# Nanobody substitutions at a superoxide dismutase interface

The starting design was a 115-residue nanobody set against a largely helical surface of superoxide dismutase. Every structure and binding outcome described here was computed, and none was measured.

Target sequence: MEAWPANIEGVNMAYTAKDFLHLLGKLKGISDKQLEAHFGLYKGYVNKMNEIAEKLAKQDKAAANYSFGEFSELKRREAVAFNGTFLHELYFENLQAKGSPSPKLKKAAEEAFGSWETFVQDMKSSASSTPGWVVATYNKITKKLHTYILFEHHIGLPIGQEIILALDCWEHAFMIDYGTNKGEYLKAFFENINWDVANKRFEKC

Starting nanobody, numbered sequentially along the chain: QVQLVESGGGLVQAGGSLRLSCAASGFTVSDANMYWYRQAPGKEREWVAAIFMGGGRIEYADSVKGRFTISRDNAKNTVYLQMNSLKPEDTAVYYCYVEFEGAYWGQGTQVTVSA

Backbone model:
């Protein structure tokens, strides 16, 4: 489904935040209060992304003396807001427990990590190592599953990755329910994974 | 480059009030998620309050709701925690914490509430 509107007569259409209200009442160990706060934050990234796009469209790109001007700052923040938006969408999409890991996904995890259990432990250990994101990816260059830590929304993801699972390890993802107890949050996250979504993402690889 | 400097801690009697300040530099506070955490002696650090980027959605831990107020002053690039009706169990080091591109802790300010 197309989420990005087409350009109409020289006017860029704003991106519209997705609705994840179907998650309310459906997660075990991740409260509706935590989810609602997190949805609000996600909408903040969407708004910032649209704001940056609008401001960039108005920049005088021919101004040679703009060494540290607004254009440079907007370009740097562009990736932060973009990944803040779409990593949250991936995260919410892979919540609400459904299905189980497919045989193909399990085999890929075994080939890359030695066992399914080692793959899961790698994600948990990675999550303990970051205040940012952990992603499980299929690397289209190496043809293997990998895990990566993103210490910032826009830093840490090599090129050529297809994200299979996104795990939000920012404090805003769990502080309402768990304070600083990331370990209990991680248990809840893994119990709530939508494996039908993860399997579908992997099938496209 | 990102720096957080807390101030305003001290000794106060139960039932009293304090206002903590977190002066930020290296970013604009309205572009970041800003938090207060606290850590009592021998206990794990716990979340107290948050003010989110943009529109400023605010959340409180149940233990402080109705007594504490988080706010920000964009002109001074500062986040505040107004603490009213203080109790001995509010005694802790209070930390400012930010999520802005990365995540950063301040050094903390001591609050001591005597019976």
């Amino acid at each position: 489904m197309e989420a990005w509107p087409a350009n109409i007569e020289g006017v860029n259409m704003a991106y519209t935040a997705k609705d994840f209200l179907h998650l309310l009442g459906k997660l075990k160990g991740i409260s509706d209060k935590q989810l609602e706060a997190h949805f609000g934050l996600y909408k903040g990234y969407v708004n910032k992304m649209n704001e940056i796009a609008e401001k960039l469209a108005k920049q005088d790109k021919a101004a040679a003396n703009y060494s540290f001007g607004e254009f440079s700052e907007l370009k740097r923040r562009e990736a932060v807001a973009f990944n803040g938006t779409f990593l949250h969408e991936l995260y919410f999409e892979n919540l609400q427990a459904k299905g189980s890991p497919s045989p193909k996904l399990k085999k890929a995890a075994e080939e890359a990590f030695g066992s399914w259990e080692t793959f899961v432990q790698d994600m948990k250990s990675s999550a303990s190592s970051t205040p940012g994101w952990v992603v499980a990816t299929y690397n289209k260059i190496t043809k293997k599953l990998h895990t990566y830590i993103l210490f910032e929304h826009h830093i840490g993801l090599p090129i050529g990755q297809e994200i299979i699972l996104a795990l939000d390890c920012w404090e805003h993802a769990f502080m309402i329910d768990y304070g600083t107890n990331k370990g209990e949050y991680l248990k809840a996250f893994f119990e709530n994974i939508n494996w039908d979504v993860a399997n579908k993402r992997f099938e496209k690889c | 480059q990102v720096q957080l400097v807390e101030s305003g801690g001290g000794l106060v009697q139960a039932g009293g009030s304090l206002r903590l300040s977190c002066a930020a530099s290296g970013f604009t506070v309205s572009d970041a998620n800003m938090y207060w955490y606290r850590q009592a002696p021998g206990k794990e650090r716990e979340w107290v309050a948050a003010i989110f980027m943009g529109g400023g959605r605010i959340e409180y831990a149940d233990s402080v709701k109705g007594r504490f107020t988080i706010s920000r002053d964009n002109a001074k690039n500062t986040v505040y925690l107004q603490m009213n009706s203080l109790k001995p169990e509010d005694t802790a080091v209070y930390y400012c914490y930010v999520e802005f591109e990365g995540a950063y802790w301040g050094q903390g300010t001591q609050v001591t509430v005597s019976a």

CDR2 lay along the target helix spanning A37 to Y45, while CDR1's D31 paired with target K48. In CDR3, E99 hydrogen-bonded to the target's E171–H172 segment. Framework residues Y37 and W47 met target E171, M175, I176 and T180. Each round altered the nanobody and was compared with the baseline, the best design up to that point.

## Round 1

R57→H/G102→F changed a CDR2 arginine resting on target A37 and a CDR3 glycine grazing target F151, E152 and W170. Predicted affinity was lower. H57 kept the A37 contact, but F102 found almost nothing to pack against, suggesting bulk without benefit.

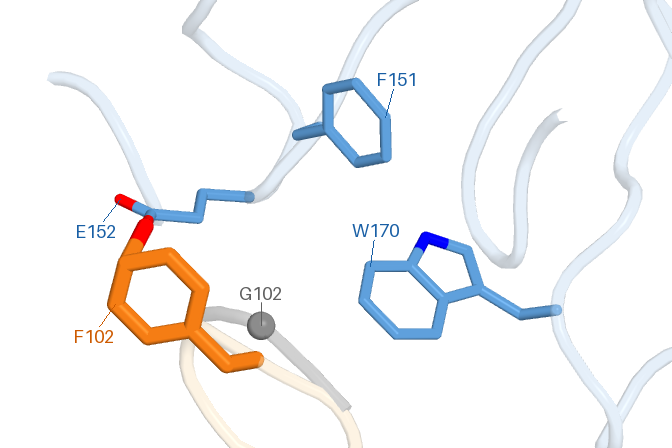
G102→F near target F151, E152 and W170, with the old side chain gray, the new one orange and target residues blue. Each close-up shows one of several predicted models, with close polar atoms joined by dashes; the text goes by what most predictions agree on, which may be fewer bonds.

## Round 2

D31→K/E101→V replaced two acids salt-bridged to target K48 and R76, respectively. The pair was predicted to weaken binding greatly, and no reliable pose emerged. Removing both bridges and putting a lysine near K48 probably spoiled the charge matching.

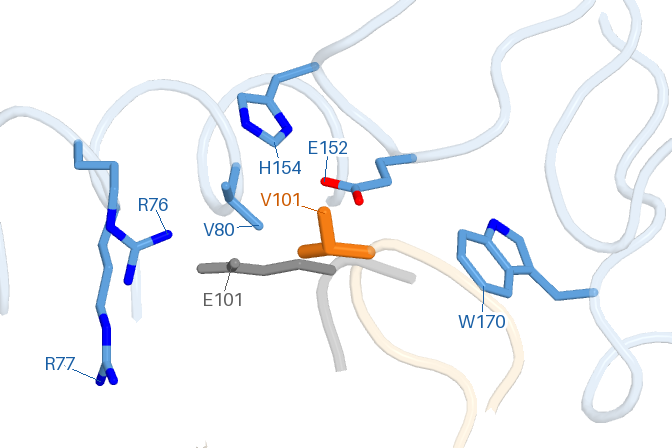
E101→V overlaid on the baseline pose, near target R76, V80 and E152.

## Round 3

In N33→H/Y97→F/E99→Y, N33 had skimmed target L41 and H172, Y97 had packed on target E171, and E99 had hydrogen-bonded to E171 and H172. The variant came out far behind in the prediction and could not be placed with confidence. Losing E99's hydrogen bonds was a plausible cause.

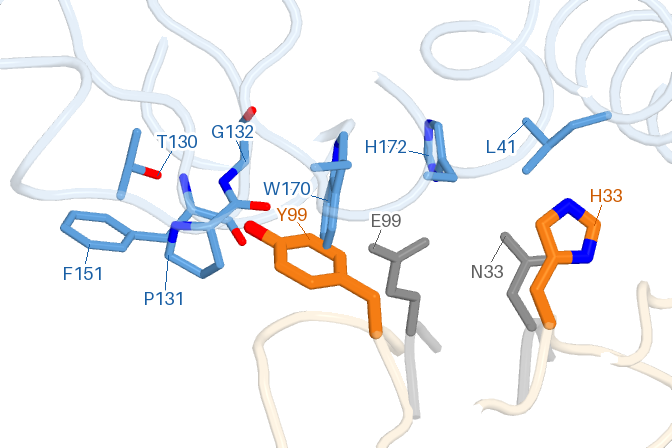
E99→Y and N33→H overlaid on the baseline pose, near target L41, W170 and H172.

## Round 4

D31→S/G102→S put serines in place of the acid paired with target K48 and the glycine near target F151. This was predicted to destabilize the complex. S31 made no lasting contact and S102 only brushed the target, so the salt bridge apparently went uncompensated.

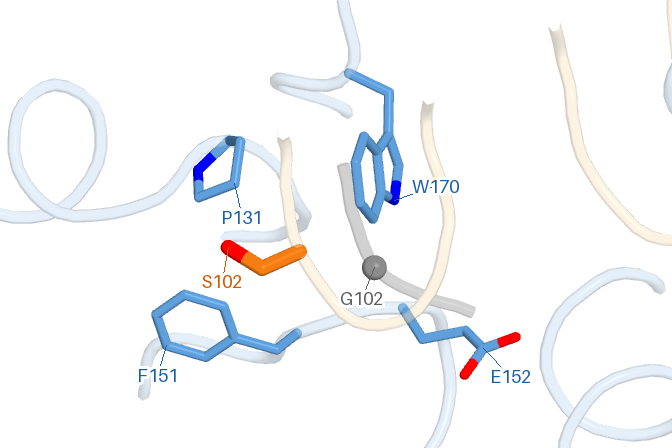
G102→S near target P131, F151 and W170.

## Round 5

D31→Y/M53→Y/F100→Y changed the partner of target K48, a methionine on target G44 and Y45, and a phenylalanine on target R77. The variant was predicted to bind more tightly and became the baseline.

Y31 packed on target E73 and R77, Y53 lay against target Y45 and K48, and Y100 hydrogen-bonded to R77. The nanobody's N33 and F52 also engaged target H172, although a few contacts elsewhere lapsed. Tyrosine may suit this patch because its ring can cover long charged side chains while its hydroxyl stays polar. No single substitution could be credited.

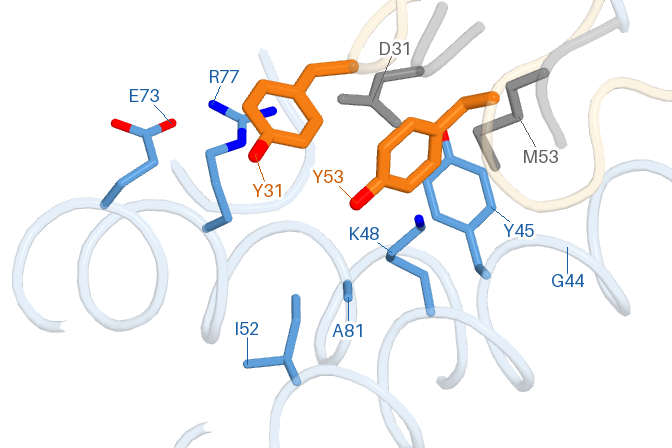
M53→Y and D31→Y near target Y45, K48, E73 and R77.

## Round 6

Y31→N/Y53→D/E99→L/G102→L removed the rings on target R77 and Y45, the glutamate bonded to target H172, and a glycine whose backbone now bonded to target F151. Predicted affinity was far lower, with no dependable pose. Too many contacts were probably disturbed at once.

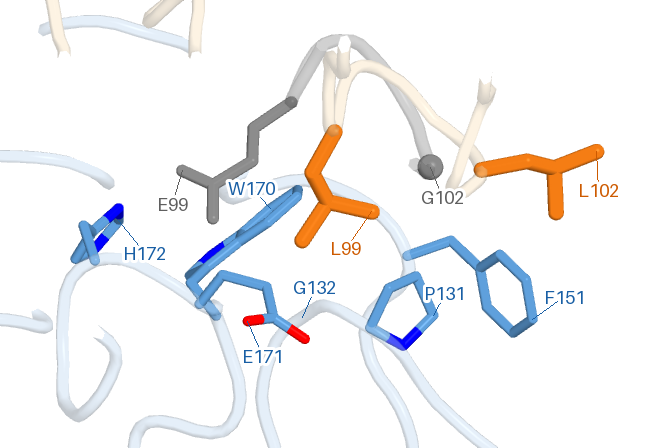
E99→L and G102→L overlaid on the baseline pose, near target F151, E171 and H172.

## Round 7

Y53→W/G102→W enlarged the ring on target Y45 and K48 and replaced the glycine bonded to target F151. The pair was predicted to destabilize the complex severely. W53 additionally reached target V80 and A81, and W102 packed on target P131 and F151. However, the backbone bond to F151 disappeared, as did E101's contacts with target R77 and E152, suggesting that the bulk displaced CDR3.

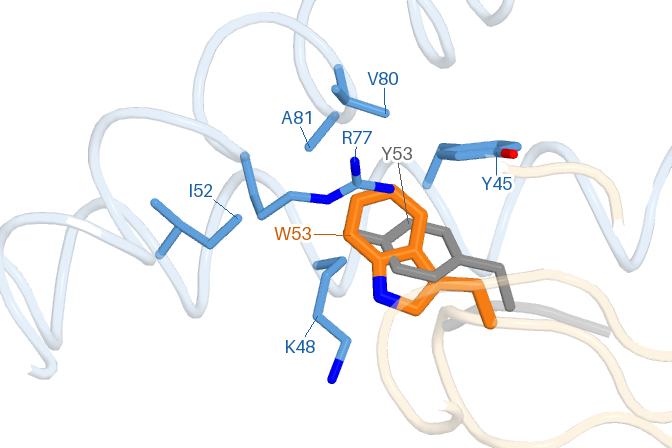
Y53→W near target Y45, K48, V80 and A81.

## Round 8

F52→L/Y97→W altered a ring spanning target A37, L41, H172 and M175, and another on target E171. The variant was predicted to bind much more weakly. W97 still packed on E171, whereas L52 retained only L41. Leucine was probably too small to bridge the two target segments.

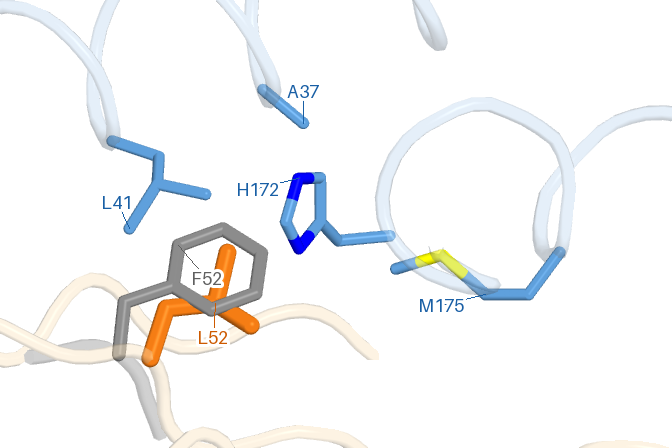
F52→L near target A37, L41, H172 and M175.

## Round 9

G55→Y/R57→Q changed a CDR2 glycine with no steady partner and an arginine now lying on target G40. The pair was predicted to strengthen binding and was carried forward. Y55 covered target K43, G44 and N47, while Q57 kept G40 and hydrogen-bonded to the target backbone at A37 and L41. These gains apparently outweighed the loss of E101's salt bridge to target R77. Glycines leave a helix surface exposed, which may favor such close approaches.

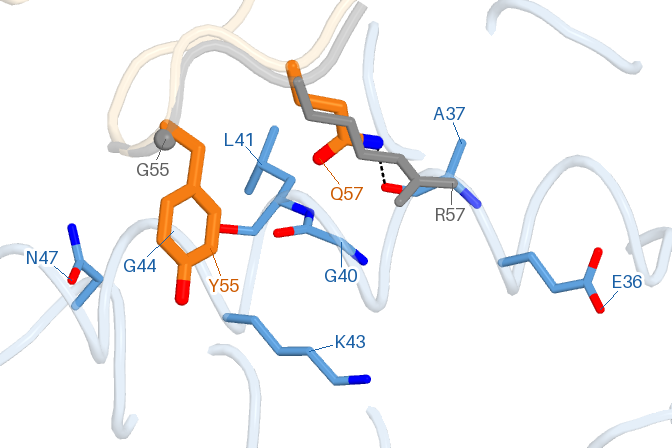
R57→Q and G55→Y along target A37, G40, L41, G44 and N47.

## Round 10

Y53→T/Y100→D replaced the tyrosine on target Y45 and K48 and another that by then only grazed target R77, E152 and W170. The variant came out behind in the prediction. D100 and E101 both formed salt bridges to R77, but T53 lost K48 and G102 lost its bond to target F151. The added charge pairs seemingly could not compensate.

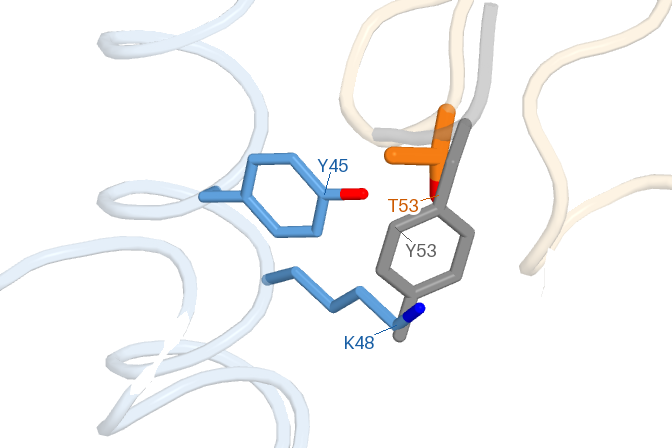
Y53→T beside target Y45 and K48.

## Round 11

Y53→F/Y100→F/A103→R removed hydroxyls from the rings near target Y45 and R77 and lengthened the residue on target P131. Predicted affinity was lower. Both phenylalanines packed on the target, and R103 formed a salt bridge with target E171. However, R103 sat near the like-charged target K182, and framework Y37 lost its hydrogen bond to E171. Either may have contributed.

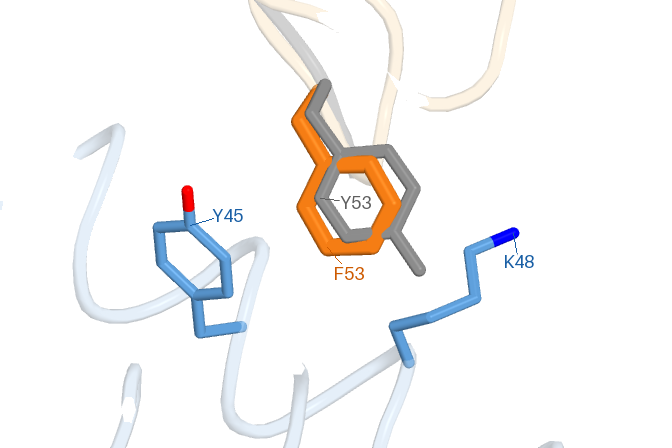
Y53→F beside target Y45 and K48.

## Round 12

Y53→S/Y55→F/E99→K/E101→D changed the tyrosines on the target's K43–K48 stretch and the glutamates bonded to target H172 and E152. The set was predicted to weaken binding sharply and gave no trustworthy pose. Charge reversal at position 99 was one likely cause, though it was not isolated.

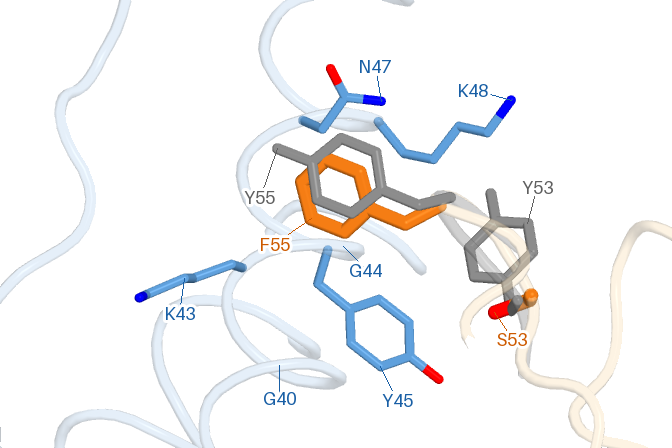
Y55→F and Y53→S overlaid on the baseline pose, near target G44, Y45, N47 and K48.

## Round 13

In F52→S/E59→R/G102→M, F52 had packed on target L41, H172 and M175, E59 on target A37, and G102 had bonded to target F151. This variant fell far behind in the prediction, its placement unresolved. Serine presumably left the hydrophobic patch under position 52 uncovered.

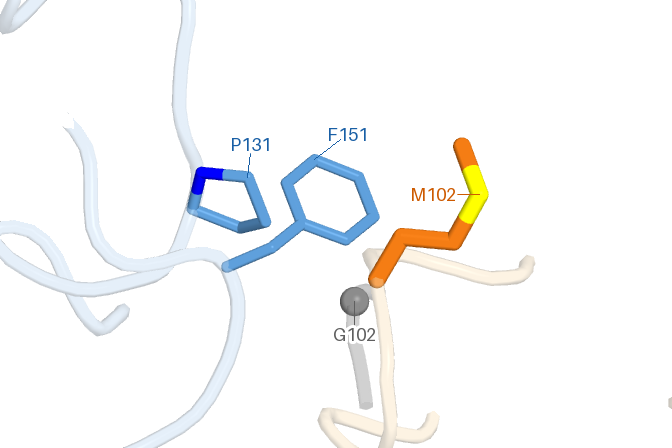
G102→M overlaid on the baseline pose, near target P131 and F151.

## Round 14

Y97→F/G102→R altered the ring on target E171 and the glycine bonded to target F151. The variant was predicted to bind more weakly. F97 preserved the packing, but R102 lost the backbone bond and E101 stopped packing on target E152 and I155. A side chain at 102 seemed to hinder the loop's close approach.

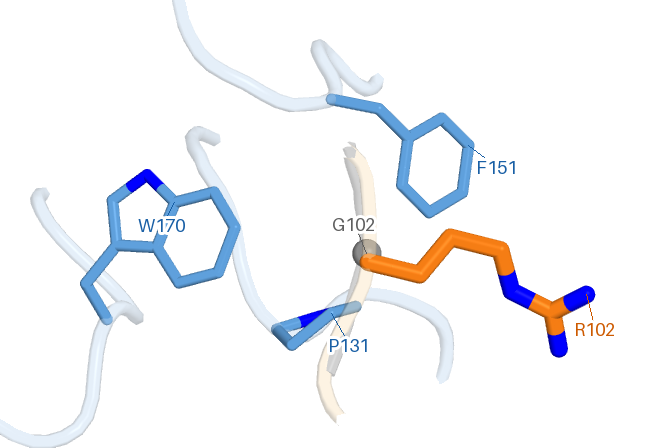
G102→R near target P131, F151 and W170.

## Round 15

A32→G/F52→W/G54→P/A103→S changed an alanine with no steady contact, the ring on target L41, H172 and M175, a glycine skimming target G44 and K48, and the alanine on target P131. The set was predicted to stabilize the complex and became the baseline.

W52 additionally reached target A37, and P54 packed on G44 and K48. Y55 gained backbone hydrogen bonds to target N47 and K48, though it left target K43 and Y53 left K48. G32 and S103 added no contacts. The larger ring may have filled the patch better while proline stiffened CDR2, but their effects were not separated.

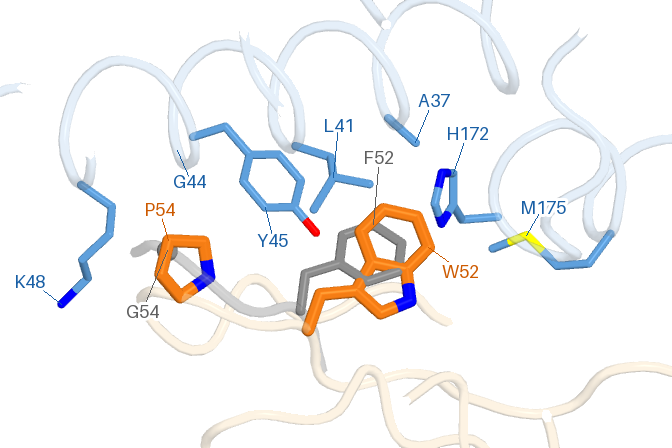
F52→W and G54→P near target A37, L41, G44, K48, H172 and M175.

## Round 16

Y53→I/Y55→N replaced the ring on target Y45 and the ring spanning target G44, N47 and K48, whose residue also hydrogen-bonded to target E51. Predicted affinity dropped. I53 made only glancing contacts and N55 kept just G44, suggesting that the shorter side chains lacked the reach to cover the helix.

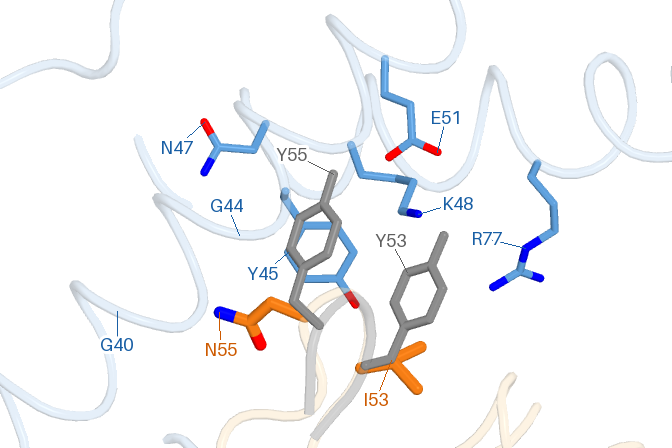
Y55→N and Y53→I near target G44, Y45, N47, K48 and E51.

## Round 17

Y97→E/E101→T changed the tyrosine on target E171 and the glutamate contacting target E152 and I155. The pair was predicted to weaken binding. E97 put a negative charge beside E171, T101 kept only its packing on E152, and G102 lost its bond to target F151. Repulsion and a looser CDR3 were both plausible causes.

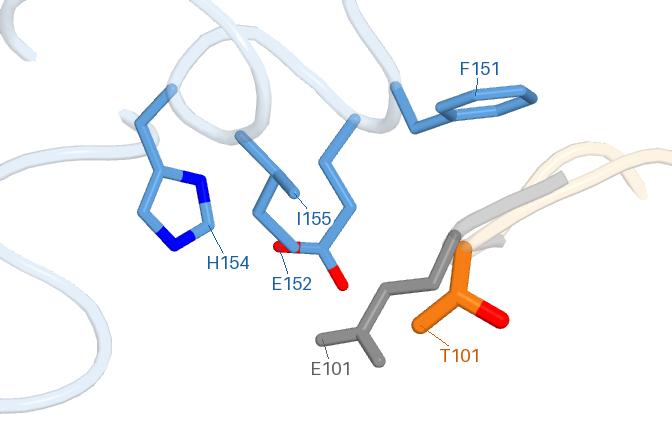
E101→T near target F151, E152 and I155.

## Round 18

In Y55→D/E99→Y/Y100→I/G102→Y, Y55 had covered the target's G44–E51 stretch, E99 had bonded to target E171 and H172, Y100 had grazed target R77, and G102 had bonded to target F151. The variant came out far behind in the prediction. D55 kept only G44, while I100 and Y102 made little or no contact. Y99 shifted toward target P131 and F151, and the nanobody's N33, Y35 and Y37 lost their hydrogen bonds to H172 or E171. Disruption of this polar network probably contributed.

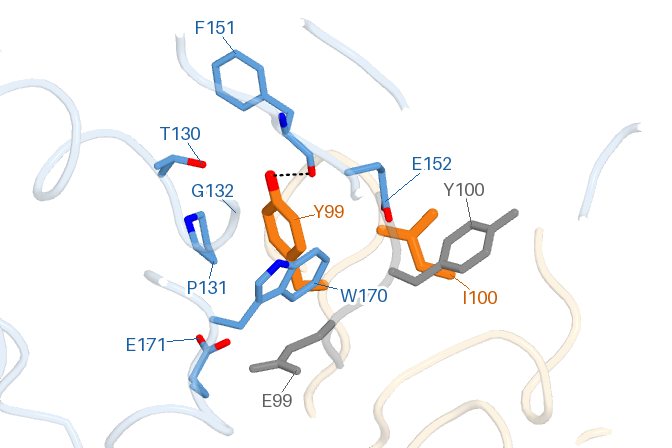
E99→Y and Y100→I near target P131, F151, W170 and E171.

## The final design and the target's preferences

The best design, from round 15, combined the substitutions of rounds 5, 9 and 15. It was predicted to bind far more tightly than the start, with a confidently modelled interface.

Final sequence: QVQLVESGGGLVQAGGSLRLSCAASGFTVSYGNMYWYRQAPGKEREWVAAIWYPYGQIEYADSVKGRFTISRDNAKNTVYLQMNSLKPEDTAVYYCYVEYEGSYWGQGTQVTVSA

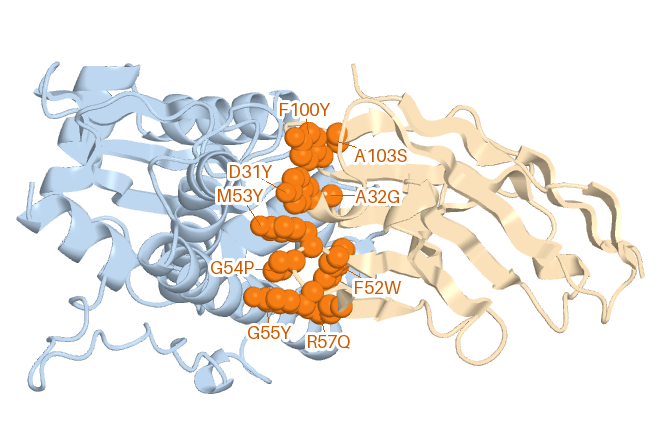
The final complex, with the target pale blue, the nanobody pale orange and side chains that differ from the start as orange spheres.

The predictions favored broad CDR2 coverage of the target helix from A37 to E51. This came from a large aromatic at 52, bridging target L41 to H172 and M175, tyrosines at 53 and 55, proline at 54, and a backbone-bonding glutamine at 57. Tyrosine at 31 suited target E73 and R77.

They also favored keeping the nanobody's polar network around target E171 and H172, formed by E99, N33, Y35 and Y37, along with framework packing on target M175, I176 and T180. In CDR3, G102 and E101 held backbone bonds to target F151 and E152. Every variant replacing E99, E101 or G102 fell behind, although each carried other substitutions too.

The predictions argued against smaller residues at 52, 53 or 55, any side chain at 102, and an acid at 97 beside target E171. Extra bulk or salt bridges brought no predicted gain when existing hydrogen bonds were lost with them.